The target is the archaeal large ribosomal subunit protein eL20.

Target sequence: MKAYRVNGSFEMGINRHQSFSKEFISQDMNHAKEKILCLLGSKHGVARRQVTVDEVLELKPDEITDPVVKHKIIDLHM

Starting nanobody, numbered sequentially along its chain: QVQLVESGGGSAQPGGSLRLSCAVSGSISGILSVGWFRQAPGKQRELVARITAASGSINYADSVKGRFTISRDNGWNTVYLQSNSLKPEDSAVYYCNVIQDSSSPYGSQLYWGQGTQVTVSS

A model of the two together, with the target as the first chain:
């Protein structure tokens, strides 16, 4: 399990986009991408076809800004 | 608000070099990382290089490793992409990207520049 940051955008309407940058704990980059798609779908009603993922970054502990993600990563590595 | 202005694009011959610059201004506290992306006609925008503020970690796309170097000044006012050994496949609009810490429900705030064209003759 590692920390990932997923950057991208989703469509809000014709020629309107909302950017996102969210952190997740995940087994790999593919699972991290799935987590953002599920989050946007369940919390914001965004269909997967509306989402463009620009990058998935593996984060070191000192790069993590979400305190829940940071706490969990520190606990995993002692 | 963060404002980004790219410069240094232009035409090059294969094997040539260009140095791209991204001027970062405005409210620059809380910058998490700065990156360079590129987009060729008919293709998705792709990461070229990213430098992270906290660790100084640098990530390069495989297609540019060993040829491109990302760097910055001490204050994050300017971020550079030294683009050596240019190939026709490197032709694209190059965009600077900044990630800034934010309390938005969509996470951190992303900023993009207007882009600078790089054209490498075939």
């Amino acid at each position: 399990m590692k920390a990932y940051r997923v950057n991208g955008s989703f469509e809000m309407g014709i020629n309107r986009h909302q950017s996102f940058s969210k952190e997740f704990i995940s087994q790999d980059m593919n699972h991290a991408k799935e987590k953002i798609l599920c989050l946007l779908g369940s919390k914001h009603g965004v269909a997967r076809r509306q989402v463009t993922v620009d990058e998935v970054l593996e984060l070191k502990p000192d790069e993590i800004t979400d305190p829940v993600v940071k706490h969990k990563i520190i606990d995993l590595h002692m | 608000q963060v404002q980004l202005v790219e410069s240094g694009g232009g035409s090059a011959q294969p094997g040539g070099s260009l140095r791209l610059s991204c001027a970062v201004s405005g409210s620059i506290s809380g910058i998490l990382s700065v990156g360079w992306f590129r987009q060729a006609p008919g293709k998705q925008r792709e990461l070229v290089a990213r430098i992270t503020a906290a660790s100084g970690s640098i990530n390069y796309a495989d297609s540019v490793k060993g040829r491109f170097t990302i760097s910055r000044d001490n204050g994050w006012n300017t971020v550079y992409l030294q683009s050596n050994s240019l190939k026709p496949e490197d032709s694209a609009v190059y965009y600077c990207n900044v990630i800034q810490d934010s309390s938005s429900p969509y996470g951190s705030q992303l900023y993009w520049g207007q882009g600078t064209q790089v054209t490498v003759s075939s």

All structures and outcomes below are computed predictions, untested by experiment.

## Step 1: N59R

Binder N59, in CDR2, only grazes target L57. Per the model, binding after N59R moves sharply upward, and this design becomes the incumbent. The arginine packs against target L57, hydrogen-bonds to the E58 backbone and forms a salt bridge with E63. Its reach and positive charge probably suit this acidic stretch. Nearby, binder S55 shifts from target E63 to D62, and binder R50 now lies close to target R5.

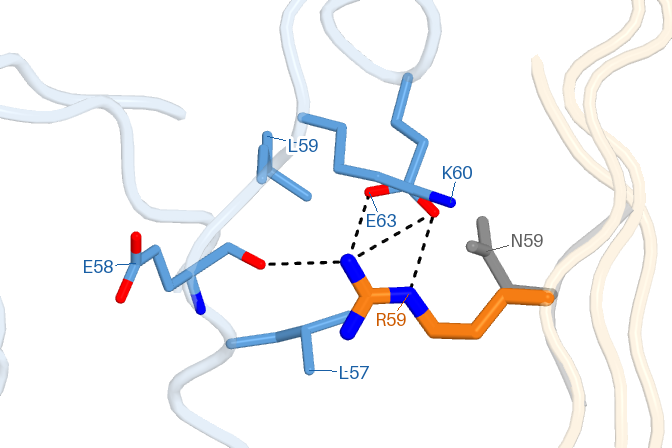
N59R near target L57, E58 and E63, with the old binder overlaid on the new pose (old side chain gray, new orange, target blue). Dashes in these pictures mark polar contacts in a single prediction; a bond that most other predictions lack is treated as absent in the text.

## Step 2: S108F

Binder S108, in CDR3, makes a backbone-to-backbone hydrogen bond with target S21. With S108F, the modelled complex seems far more loosely bound, and serine stays. The variant has no reliable placement on the target. A phenyl ring may be too bulky where the backbones meet.

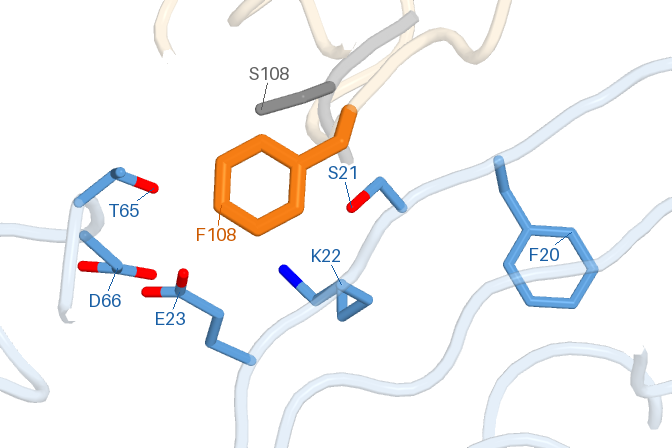
S108F laid onto the earlier design's pose, near target F20, S21 and K22.

## Step 3: G107H

Binder G107, in CDR3, lightly brushes target S21 and K22. With G107H installed, the nanobody is expected to be a roughly equivalent binder, and the incumbent stands. Histidine packs against target F20, but binder Y106 loses target F10 and Q18 while reaching K22 and K43. These gains and losses plausibly cancel.

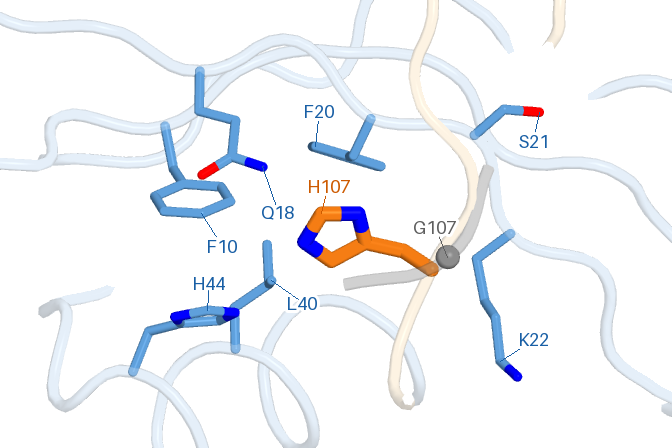
G107H with target F10, Q18, F20, S21 and K22.

## Step 4: Y106W

Binder Y106, in CDR3, rests against target F10, Q18 and H44. The predicted verdict on Y106W is a gain, and the mutation is kept. Tryptophan touches the same residues, so its larger ring system may simply cover this partly aromatic patch better.

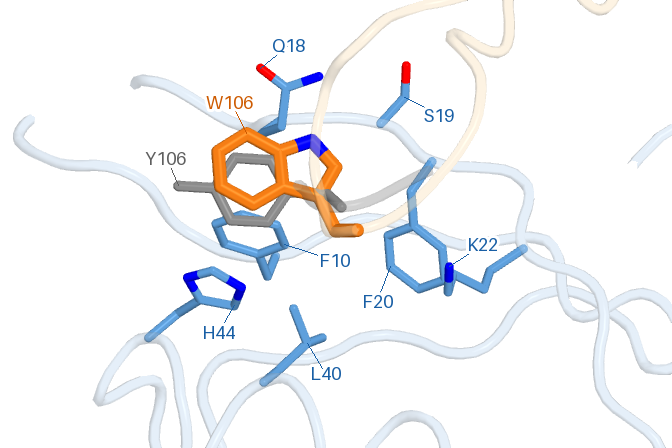
Y106W with target F10, Q18, F20 and H44.

## Step 5: P105D

Binder P105, in CDR3, packs against target H44. Modelled binding after P105D moves upward, and the mutation joins the incumbent. Aspartate hydrogen-bonds to target H44, while its backbone bonds to K22. A polar acceptor, and perhaps a less constrained backbone, appears to suit this site.

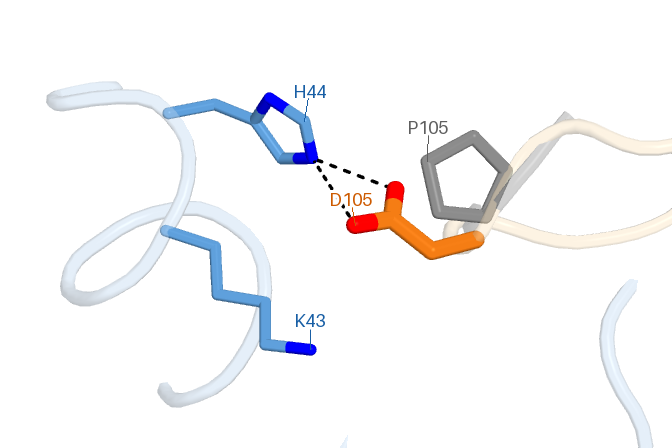
P105D beside target K43 and H44.

## Step 6: L32V

Binder L32, in CDR1, lies against target T65. With L32V, the predicted complex seems much more loosely bound, so leucine is retained. Valine still touches T65, and binder D105 and W106 add packing against target H44 and L40, respectively. These contacts do not explain the loss.

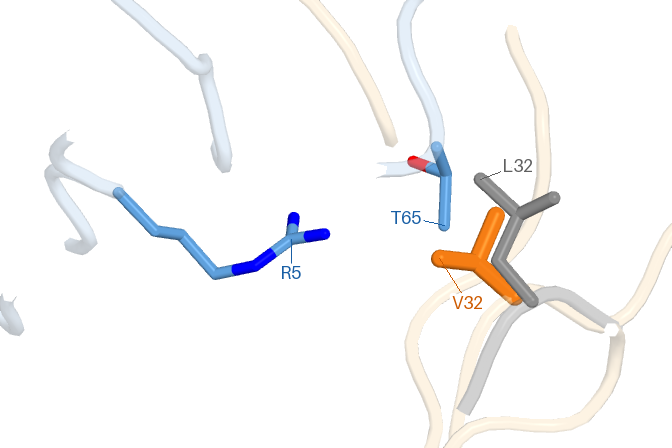
L32V with target R5 and T65.

## Step 7: I99T

Binder I99, in CDR3, packs against target R5 and S21. With I99T installed, the nanobody is predicted to be a far inferior binder, and the mutation is dropped. Threonine leaves R5 and barely reaches S21. The smaller, more polar side chain probably covers this strand surface poorly.

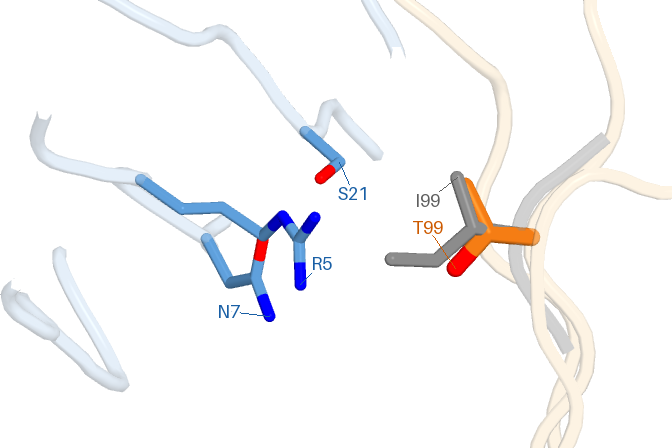
I99T with target R5, N7 and S21.

## Step 8: W106V

In the incumbent, binder W106 contacts target F10, Q18, F20 and H44. The computed verdict on W106V is a loss, and tryptophan stays. Valine packs only against target L40, and the backbone bond from binder D105 to target K22 disappears. Valine likely cannot span the patch that tryptophan covers.

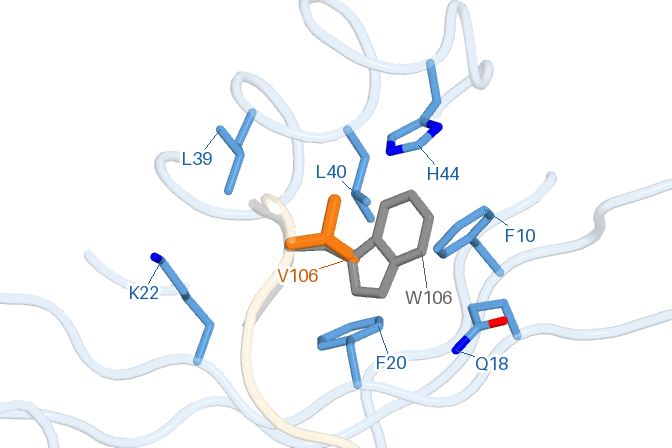
W106V with target F10, Q18, F20, L40 and H44.

## Step 9: L32D

Binder L32 has target T65 as its packing partner. Per the model, binding after L32D moves steeply downward, leaving the incumbent unchanged. Aspartate keeps T65 and forms a salt bridge with target R5, but binder I99 loses its packing against R5. The new charge pair apparently cannot replace what leucine provides.

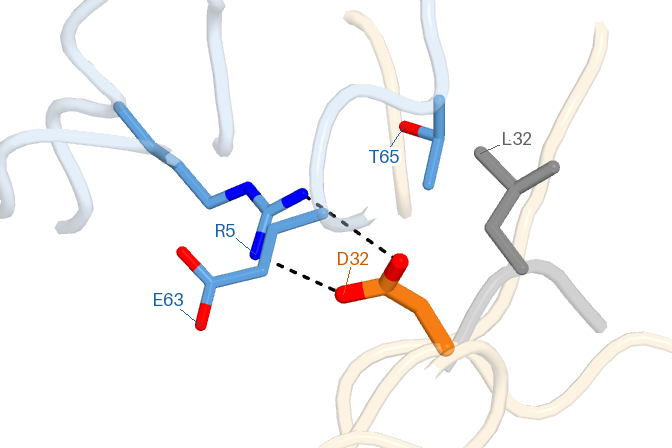
L32D with target R5, E63 and T65.

## Step 10: T52K

Binder T52, in CDR2, sits against target E63. With T52K, the computed complex seems far more loosely bound, and threonine is kept. No dependable binding geometry emerges. Although its charge complements E63, lysine may be too long here, or may crowd binder R50 and R59 with further positive charge.

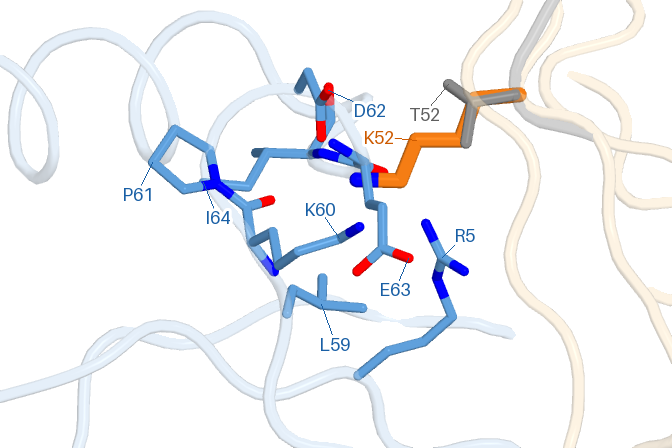
T52K laid onto the earlier design's pose, near target R5, K60, D62 and E63.

## Step 11: W106N

Binder W106 covers target F10, Q18, F20 and H44. With W106N installed, the nanobody is expected to be a much poorer binder, and the incumbent stands. The variant cannot be placed with confidence. A small polar amide is probably a poor substitute for a broad ring against these residues.

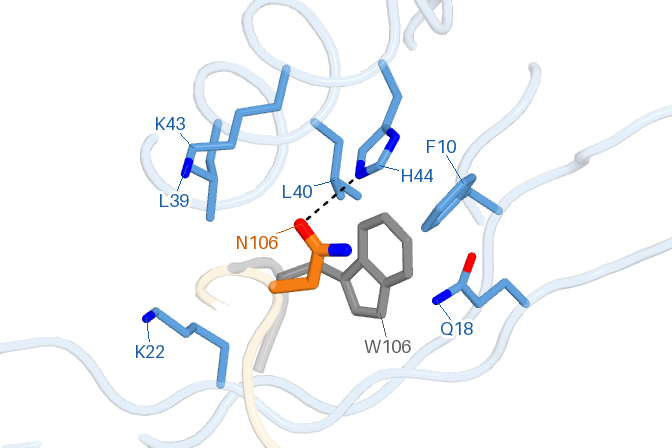
W106N with target F10, Q18, L40 and H44.

## Step 12: L32I

Binder L32 again starts in contact with target T65. The predicted verdict on L32I is a large loss, so leucine remains. Isoleucine preserves that contact, but binder S57 loses packing with target D62, and binder D105 loses its hydrogen bond to target H44. As in both other variants at this position, binder W106 picks up target L40. Leucine's exact shape may therefore help set how the whole nanobody sits.

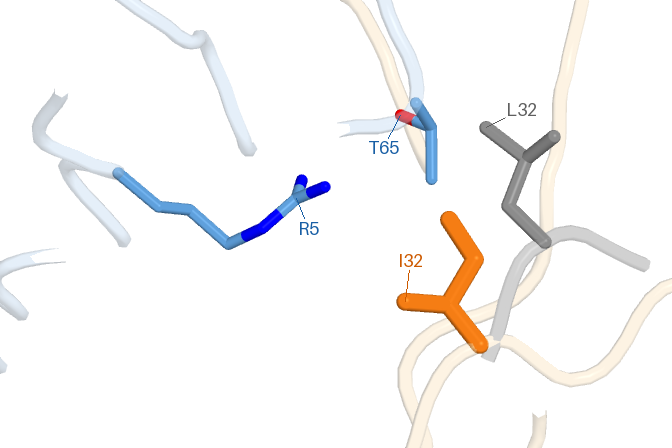
L32I with target R5 and T65.

## Step 13: L110N

Binder L110, in CDR3, packs against target N7 and F20 and hydrogen-bonds through its backbone to S19. Modelled binding after L110N moves sharply downward, and the mutation is discarded. Asparagine keeps these contacts, adds target S21 and bonds to the F20 backbone, while binder Q109 loses its hydrogen bond to target S19. The cost of burying a polar amide may outweigh the added contacts.

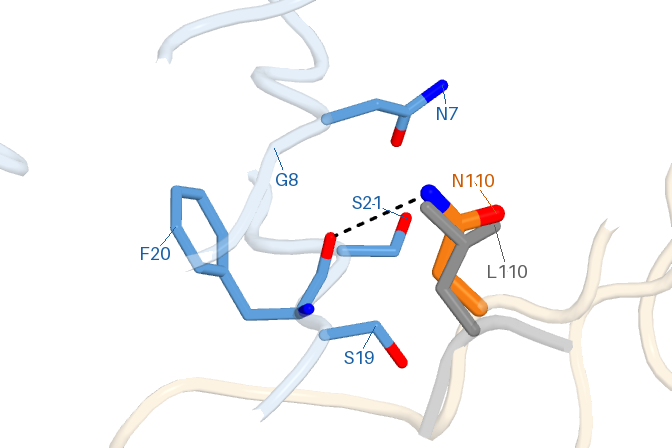
L110N with target N7, S19, F20 and S21.

## Step 14: W106F

The ring of binder W106 meets target F10, Q18, F20 and H44. With W106F, the predicted complex seems far more loosely bound, and tryptophan is retained. Phenylalanine keeps all but F20, and binder D105 loses its backbone bond to target K22. Aromatic character alone appears insufficient, though the contacts do not explain why the drop is larger than with valine.

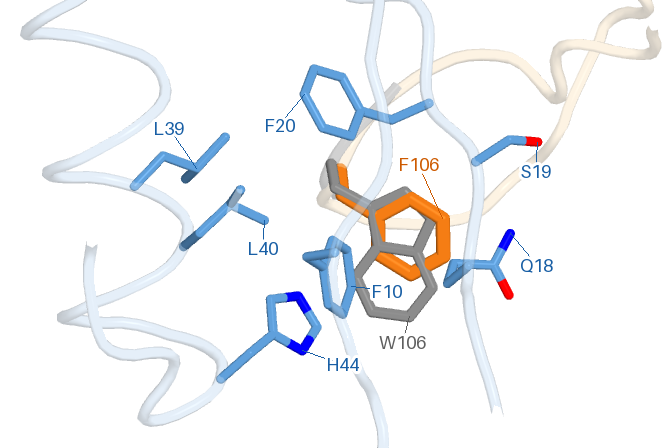
W106F with target F10, Q18, F20 and H44.

## Step 15: R50M

Binder R50, in CDR2, lies near the likewise positive target R5. With R50M installed, the nanobody is predicted to be a superior binder and becomes the incumbent. Methionine packs against target E63, while binder W106 gives up target F20. Relief of charge repulsion is the likely benefit.

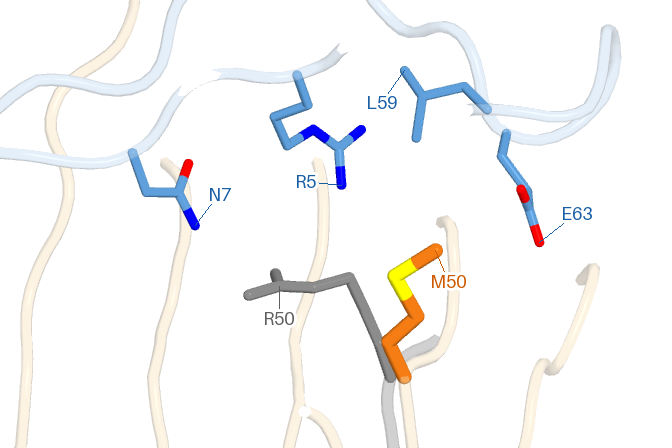
R50M with target R5, L59 and E63.

## Step 16: L110I

Binder L110 contacts target N7 and F20, with a backbone hydrogen bond to S19. The computed verdict on L110I is about neutral, and leucine stays. Isoleucine keeps these interactions and adds packing against target S19. Together with L110N, this suggests that nonpolar character matters more here than branching.

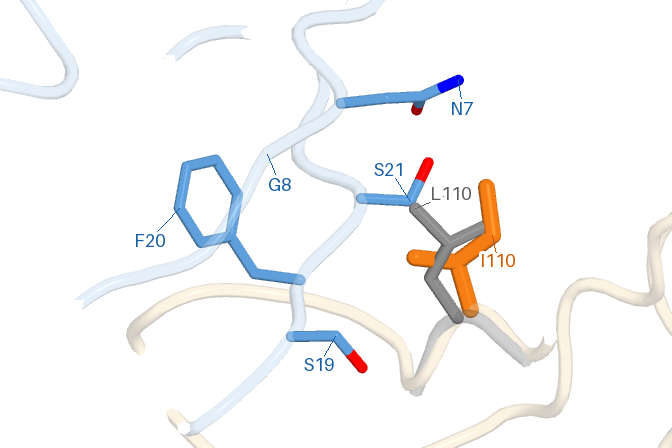
L110I with target N7, S19, F20 and S21.

## Final design

The best design carries R50M+N59R+P105D+Y106W. It has a confidently modelled interface and is predicted to bind far better than the starting nanobody.

Final sequence: QVQLVESGGGSAQPGGSLRLSCAVSGSISGILSVGWFRQAPGKQRELVAMITAASGSIRYADSVKGRFTISRDNGWNTVYLQSNSLKPEDSAVYYCNVIQDSSSDWGSQLYWGQGTQVTVSS

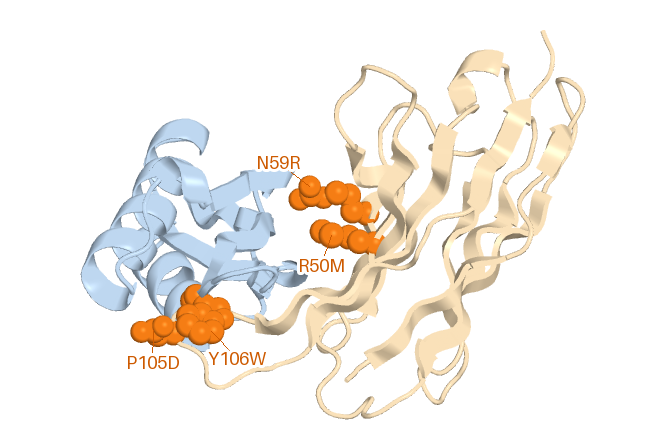
The final complex, with the target pale blue, the binder pale orange and the mutated side chains as orange spheres.

## What the target favors

In CDR3, the predictions favor tryptophan at binder position 106, against target F10, Q18 and H44, and aspartate at 105, bonded to target H44. They also favor serine at 108, where the backbone pairs with target S21, and aliphatic side chains at 99 and 110, over the target's strands.

In CDR2, they favor arginine at binder position 59, reaching target E58 and E63, with uncharged methionine at 50 and compact threonine at 52. In CDR1, leucine at 32 is preferred to even its close relatives. Framework R45 forms salt bridges with target D54 and E55, although its contribution is untested.

The predictions argue against positive charge at binder positions 50 and 52, a bulky ring at 108, smaller residues at 106, and polar replacements at 32, 99 or 110. An added salt bridge or hydrogen bond does not ensure a predicted gain when it replaces a well-fitting nonpolar side chain.